Side-chain substitutions in a minibinder against a protein tyrosine phosphatase

The surface of the protein tyrosine phosphatase covered by the starting binder comprised an acidic stretch of strand and loop, a neighboring helical patch, and a largely hydrophobic segment near the N terminus. The binder was an 86-residue miniprotein that made most of its contacts through its strands. All structures were models of the target–binder complex, and all binding outcomes were predicted from them rather than measured.

Target sequence: MFIKTTFRHVLFSLAVFSGTSAISTAASAADTNKAEPEVIFICTGNTGRSPMAEALAKQLVQKNNWNIDVESRGVNVDPKEITPEKGTETLLKQRGIDISDHRAQSLTEQDITKADYLLTMTESHKEKVLKRFPQSAGKVFTLAEFAKNENKDLDDPWGKPMPAYQKVADQLDTYLPLALEKIATAKPTK

Starting binder sequence: ELEVDPEEVRREIEKNDGVELFRAKNGNYVVRAFIFKRKNSGRYKVVIVVKDKETGETAYLKAYFDTLKEAIQFILDFYEAFLAQN

Modelled complex:
Amino acid sequence: MFIKTTFRHVLFSLAVFSGTSAISTAASAADTNKAEPEVIFICTGNTGRSPMAEALAKQLVQKNNWNIDVESRGVNVDPKEITPEKGTETLLKQRGIDISDHRAQSLTEQDITKADYLLTMTESHKEKVLKRFPQSAGKVFTLAEFAKNENKDLDDPWGKPMPAYQKVADQLDTYLPLALEKIATAKPTK
Amino acid sequence: ELEVDPEEVRREIEKNDGVELFRAKNGNYVVRAFIFKRKNSGRYKVVIVVKDKETGETAYLKAYFDTLKEAIQFILDFYEAFLAQN
Repeated sequence: MFIKTTFRHVLFSLAVFSGTSAISTAASAADTNKAEPEVIFICTGNTGRSPMAEALAKQLVQKNNWNIDVESRGVNVDPKEITPEKGTETLLKQRGIDISDHRAQSLTEQDITKADYLLTMTESHKEKVLKRFPQSAGKVFTLAEFAKNENKDLDDPWGKPMPAYQKVADQLDTYLPLALEKIATAKPTK
Repeated sequence: ELEVDPEEVRREIEKNDGVELFRAKNGNYVVRAFIFKRKNSGRYKVVIVVKDKETGETAYLKAYFDTLKEAIQFILDFYEAFLAQN
């Protein structure tokens, strides 16, 4: 009887079958228990909120010596506006962070495959990611949802004065430590 | 038999930060295998995506290697084992 296995049992069987092969030897040498999670922060244009989240998250990752790769993307990047927003640059410079080399990048299917967590600035961003990439189900969350189980958006500061950017930074200061610790202490799944 | 040119893989990873090495089907399952170079550690992340065509569910197997050679070999061995599943 072919075991009418759940999807998980097929994956487990393949891994177990390979456990005494060169796959097992290479995996042991690489130590798969040393997982290196990837998180991608997502906003619309990848020039304001998500580059700010990326920069502040990288600072926390470094401070806490966590092994997390951090990137950011946009769901609707304007190819004519790919450099950081002045408000984001100014805020980050006040924190000793220079992102002048940042260039906006669109979210791709390859990013969905690569990332362990996709953290969006708003519910609307989350809905757009799920619609375009249904396979992201199970790894896409709003930042507030993931960090604190809250239904709260990080509002777009674009075109507004510095207090709007500071408000986004204050929200990131609340959510990022919680989100990153959760990622850093998560057990490997699957 | 899947054969891979390591230098072509290296160039593709440098150009695109990752590469899809193969896509294979066995029964109701479709498998795609990827290698990414980690920005923080410089290690290689293998992601194997398994889709169940009957349910539409997708699962991810992840493994990390210090060298590209090890990452490629892991994928080749997985490919052989996957095709042997009947």

Each trial altered the binder and was compared with the working design, the highest-ranking sequence up to that point. Substitutions came in pairs, so their individual contributions could only be inferred.

Trial 1 introduced p.Asn40Ser/p.Thr58Phe, and predicted binding was unchanged. In a binder loop, Asn40 had hydrogen-bonded through its backbone to target Asp69, and serine also bonded to that residue. On the fourth strand, Thr58 had grazed target Phe7, whereas phenylalanine lay against target Gln135 in a shifted pose. The added aromatic contact brought no net advantage, and the starting sequence remained the working design.

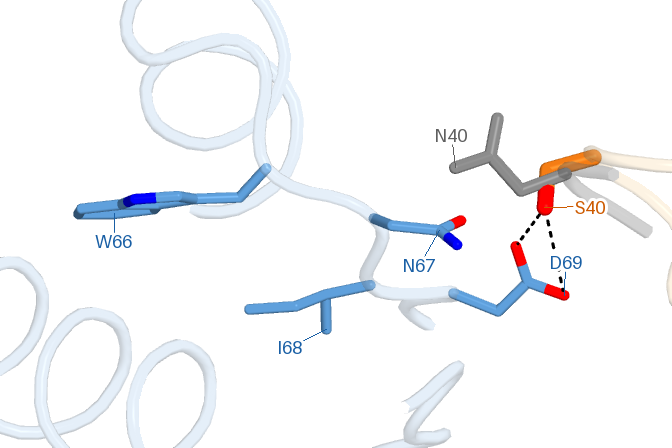
The p.Asn40Ser site with target Trp66, Asn67, Ile68 and Asp69, showing the old side chain in gray, the new one in orange and target residues in blue. The close-ups each come from a single predicted structure, whose polar contacts are dashed; the text follows the consensus of the predictions, so the two can differ.

In trial 2, p.Arg43Trp/p.Ala81Met ranked about level with the working design and was not retained. Arg43, on the third strand, gave up a salt bridge to target Glu36, and tryptophan rested on target Lys34 and Ala35 instead. In the second helix, methionine packed against target Leu14, which alanine had scarcely reached, and against target Phe17. New nonpolar contact may have offset the lost charge pair.

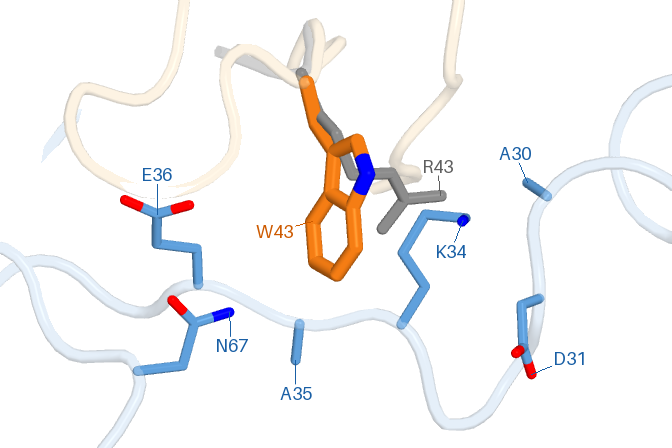
The p.Arg43Trp substitution near target Lys34, Ala35 and Glu36.

Trial 3 tested p.Gly18Tyr/p.Arg38Asp, which was disfavored by the calculation and discarded. Arg38, on the second strand, had formed salt bridges with target Glu38 and Asp69 and hydrogen bonds to the backbone of target Glu36 and Pro37. Aspartate replaced this network with a negative charge close to Glu36 and Asp69, and the adjacent binder loop lost its backbone bonds to Asp69. Tyrosine at loop position 18 gained packing and a hydrogen bond with target Gln110, so charge repulsion was the likelier cause.

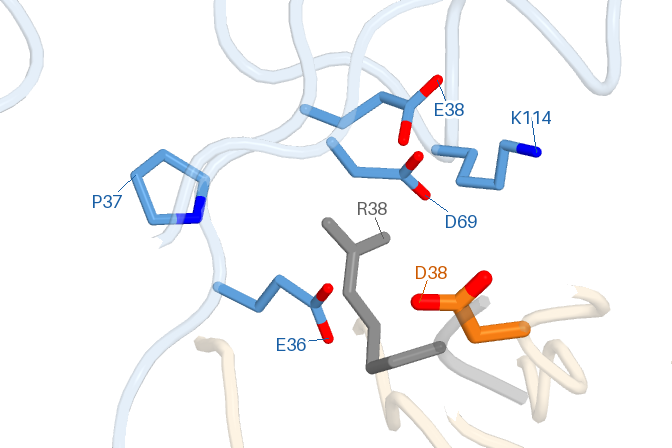
The p.Arg38Asp substitution among target Glu36, Pro37, Glu38 and Asp69.

The pair in trial 4, p.Lys39His/p.Lys51Arg, gave neither a predicted gain nor a loss and was set aside. Histidine at loop position 39 preserved both the backbone bond to target Asp69 and the packing on target Glu71, as was reasonable for contacts that needed no positive charge. On the third strand, Lys51 had only brushed target Phe7, and arginine found no stable partner.

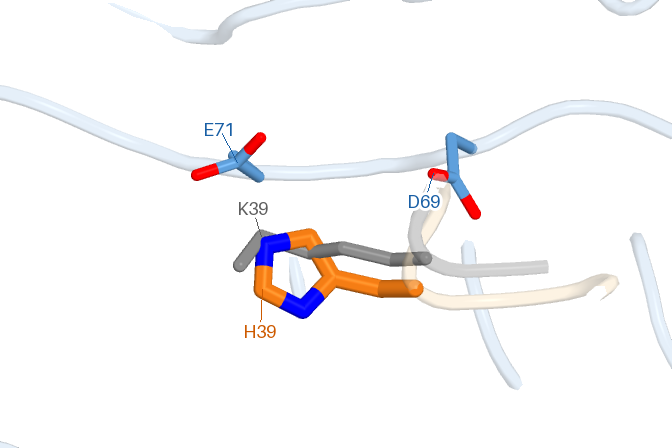
The p.Lys39His substitution beside target Asp69 and Glu71.

With p.Lys39Gln/p.Arg43Phe in trial 5, predicted binding stayed about the same, and the working design stood. Glutamine kept the backbone bond to target Asp69 and hydrogen-bonded to target Glu71. Phenylalanine exchanged the salt bridge to target Glu36 for packing on target Lys34. Together with trial 2, this suggested that the Arg43 salt bridge was replaceable, at least by an aromatic contact.

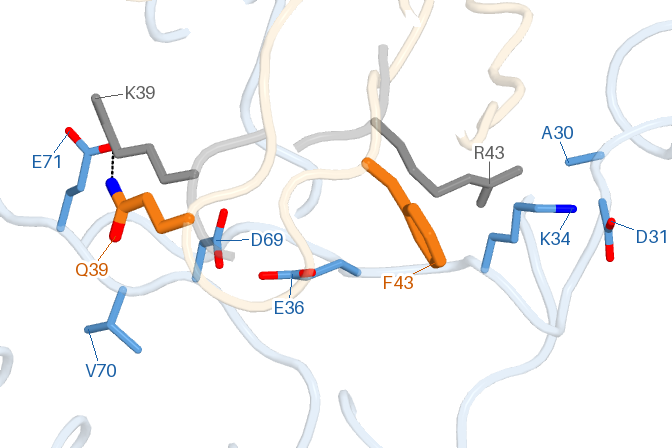
The p.Lys39Gln/p.Arg43Phe substitutions with target Lys34, Glu36, Asp69 and Glu71.

Trial 6, p.Asn16Met/p.Phe65Trp, left the ranking essentially unaltered and was not adopted. In the first helix, Asn16 had made a backbone hydrogen bond to target Gln110, which methionine only skimmed. On the fourth strand, Phe65 had packed on target Ala30, while the larger tryptophan made slight contact with target Asn33. Neither original contact appeared essential, although a new backbone bond from binder Tyr64 to Asn33 may have compensated.

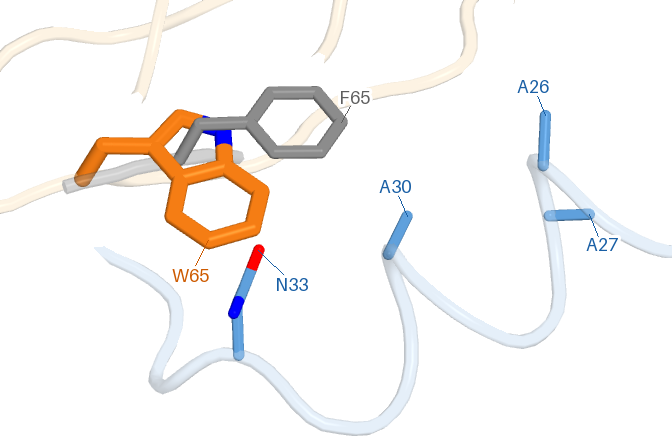
The p.Phe65Trp substitution near target Ala30 and Asn33.

For p.Tyr29Phe/p.Gln85Asn in trial 7, the calculation showed no preference, and neither change was kept. Phenylalanine on the second strand packed on target Phe7 and Val10 as tyrosine had, implying that the hydroxyl was dispensable. Near the binder's C terminus, the shorter asparagine lost the contact of Gln85 with target Leu14 at no evident cost.

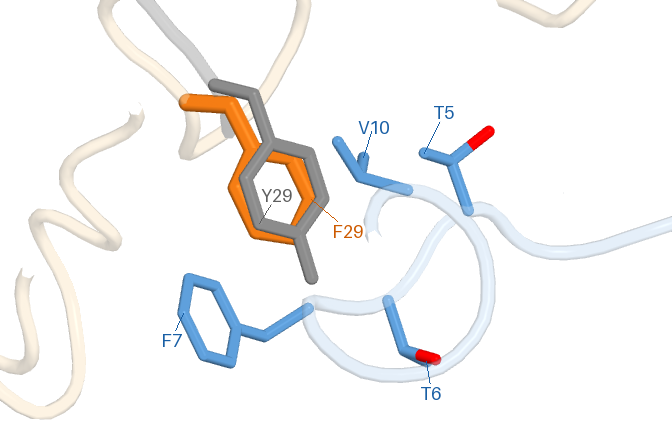
The p.Tyr29Phe substitution beside target Phe7 and Val10.

Trial 8 introduced p.Asn40Ile/p.Tyr60Phe, and the variant was predicted to bind more tightly. Tyr60, on the fourth strand, had hydrogen-bonded to the backbone of target Gln135 and packed on target Lys139. Without the hydroxyl, the ring settled against target Thr113, Gln135 and Lys139, and binder Thr58 also came to rest on Gln135. Ile40 retained the backbone bond to target Asp69. The contacts pointed toward broader packing at position 60, although the pose shifted and neither substitution was tested alone. Both entered the working design.

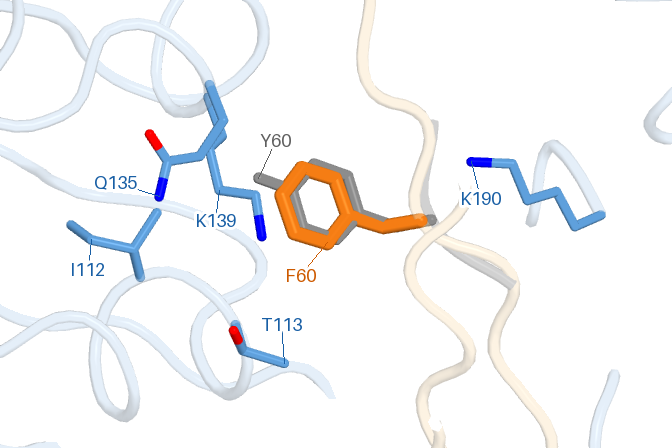
The p.Tyr60Phe substitution with target Thr113, Gln135 and Lys139.

In trial 9, p.Gly18Met/p.Leu61His produced a predicted loss and was dropped. Leu61, on the fourth strand, had packed on target Leu11, whereas the more polar histidine left it and made only glancing contact with target Lys190. Met18 packed on target Gln110, but its binder neighbors lost contacts: Asn16 its backbone bond to Gln110, and Asp17 its salt bridge to target Lys114. Either the lost hydrophobic contact or a loop disturbed by replacing its flexible glycine could have been responsible.

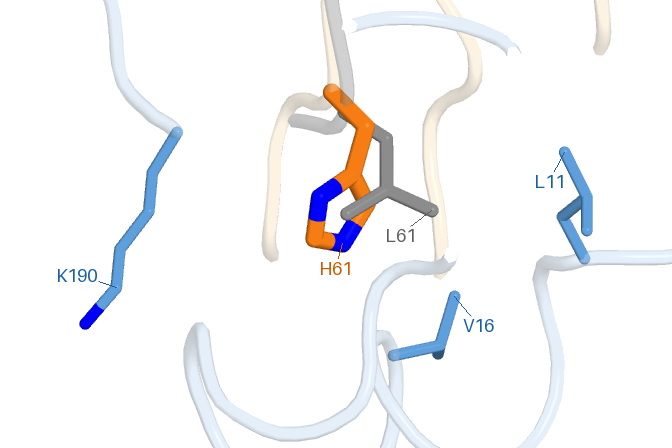
The p.Leu61His substitution with target Leu11, Val16 and Lys190.

Trial 10 applied p.Val50Ala/p.Phe60Tyr, and predicted binding was reduced. Val50, on the third strand, had packed on target Phe7 and Leu11, and the smaller alanine held no lasting contact. The restored Tyr60 only grazed target Gln135 and Lys139 and did not pack on Thr113, while binder Thr58 lost its contact with Gln135. This agreed with a preference for phenylalanine at position 60, but the smaller residue at 50 may also have contributed. The working design kept Val50 and Phe60.

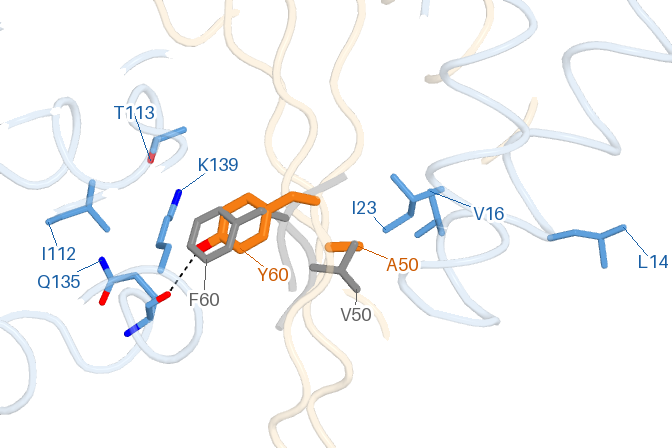
The p.Val50Ala/p.Phe60Tyr substitutions with target Leu14, Ile23, Thr113, Gln135 and Lys139.

The variant in trial 11, p.Phe36Ala/p.Lys45Gln, ranked far lower and was abandoned. Phe36, on the second strand, had covered target Gln110, Thr113 and Lys114, of which alanine reached only the last. On the third strand, glutamine kept the hydrogen bond that Lys45 had made to the backbone of target Lys114 but lost the salt bridge to target Asp116. Removing aromatic packing and a charge pair from the same patch probably explained the large effect, though their shares could not be separated.

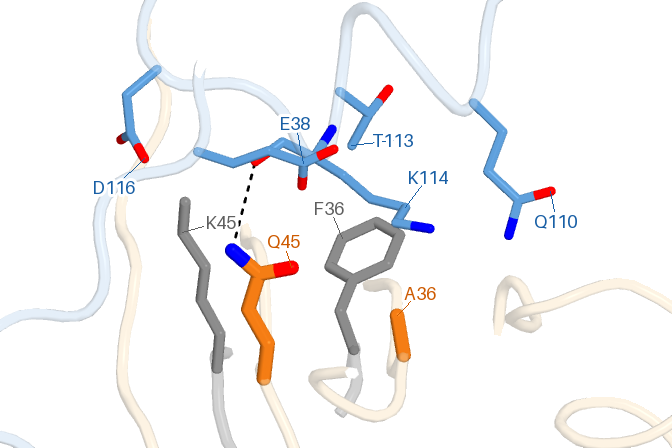
The p.Phe36Ala/p.Lys45Gln substitutions with target Gln110, Thr113, Lys114 and Asp116.

Trial 12 tested p.Arg38Lys/p.Lys62Pro, which was favored by the calculation. Lysine at position 38 kept the salt bridges to target Glu38 and Asp69 and the bond to the backbone of target Glu36, but lost arginine's salt bridge to Glu36 and bond to target Pro37. On the fourth strand, proline removed the Lys62 salt bridge to target Asp116 and lightly touched target Ala30. These local losses did not explain the result. The shifted pose may have helped, since binder Tyr29, Ile40 and Phe74 gained packing on target Leu14, Asn67 and Ala29, respectively. Both substitutions were carried into the working design.

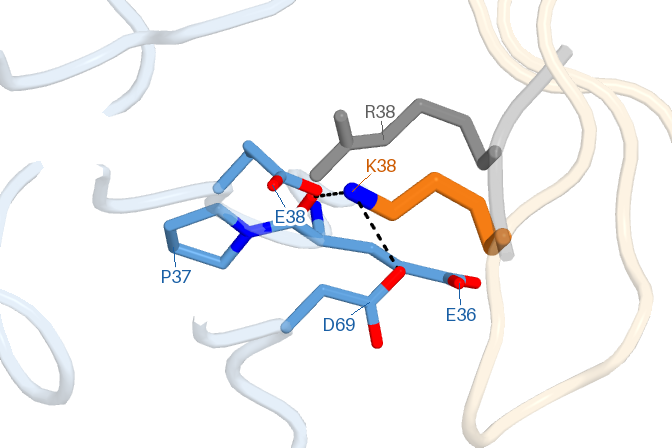
The p.Arg38Lys substitution among target Glu36, Pro37, Glu38 and Asp69.

In trial 13, p.Glu14Val/p.Val50Ile made no appreciable difference to predicted binding and was not kept. Position 14, in the first helix, had no persistent target contact with either side chain. Ile50 packed on target Ile23, which valine had hardly reached, but the new contacts of binder Tyr29 and Ile40 were lost, perhaps canceling any benefit.

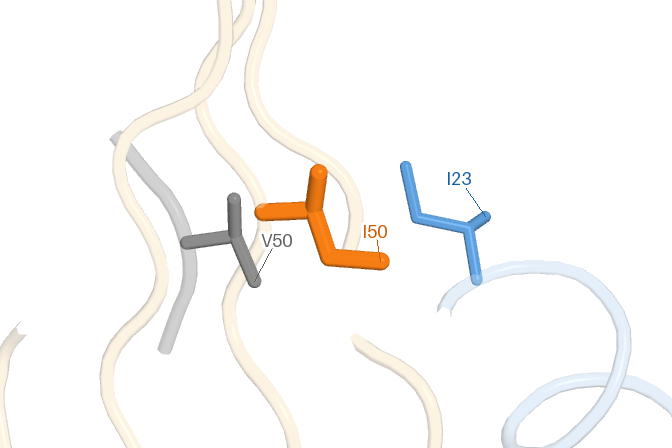
The p.Val50Ile substitution beside target Ile23.

Trial 14 combined p.Val50Ile/p.Leu76Ile and ranked alongside the working design, which stayed in place. Position 76, in the second helix, lay clear of the target before and after. This time Ile50 packed on target Val10 and Leu14, while binder Phe74 and Phe78 lost packing on target Ala29 and Ala26, respectively. The differing partners of Ile50 suggested that this hydrophobic region had no single well-defined fit.

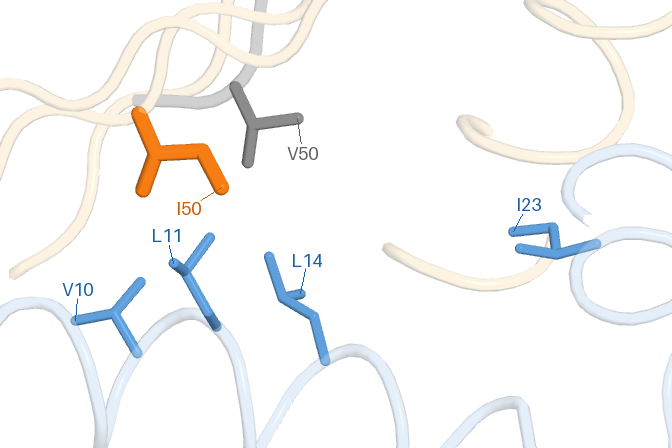
The p.Val50Ile substitution with target Val10, Leu11, Leu14 and Ile23.

Trial 15 introduced p.Lys38Tyr/p.Val47Pro, and the variant was predicted to bind much more weakly. Tyrosine kept the packing on target Glu36 and Asp69 and the bond to the Glu36 backbone, but could not form the salt bridges to target Glu38 and Asp69. Binder Lys39 also lost its hold on Asp69. Pro47 packed on target Thr113 as valine had, although proline lacks a backbone amide hydrogen and may have disturbed the third strand. Loss of positive charge at position 38 was a plausible contributor, as in trial 3. Neither substitution was retained.

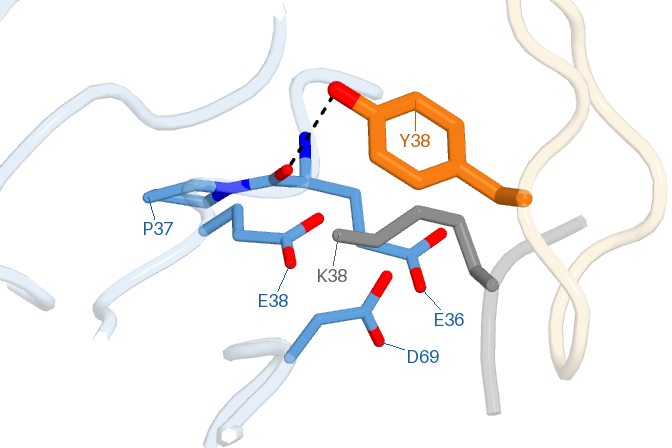
The p.Lys38Tyr substitution among target Glu36, Pro37, Glu38 and Asp69.

The best design overall was that of trial 12, carrying p.Arg38Lys/p.Asn40Ile/p.Tyr60Phe/p.Lys62Pro. It ranked far higher than the starting binder, and its interface was predicted with confidence.

Final binder sequence: ELEVDPEEVRREIEKNDGVELFRAKNGNYVVRAFIFKKKISGRYKVVIVVKDKETGETAFLPAYFDTLKEAIQFILDFYEAFLAQN

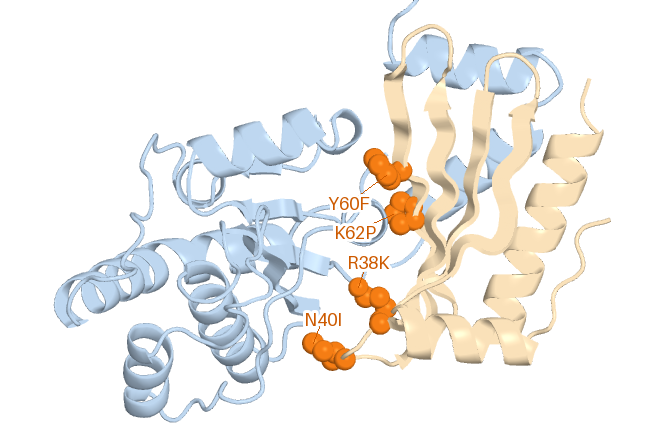
The whole final complex, with the target in pale blue, the binder in pale orange and side chains that differ from the start as orange spheres.

Overall, the predictions favored a positive side chain at binder position 38, facing target Glu36, Glu38 and Asp69, with the following loop bonded through its backbone to Asp69. On the helical patch they favored the aromatic Phe36 over target Gln110, Thr113 and Lys114, the basic Lys45 beside target Asp116, and phenylalanine rather than tyrosine at position 60 against target Thr113, Gln135 and Lys139. Binder positions 39, 40 and 43 accepted varied side chains, and extra hydrophobic contact with the target's N-terminal segment did not reliably help. The changes to avoid, each seen only as part of a disfavored pair, were an acidic or uncharged residue at 38, alanine at 36 or 50, loss of charge at 45, proline at 47, histidine at 61, and a bulky replacement for Gly18.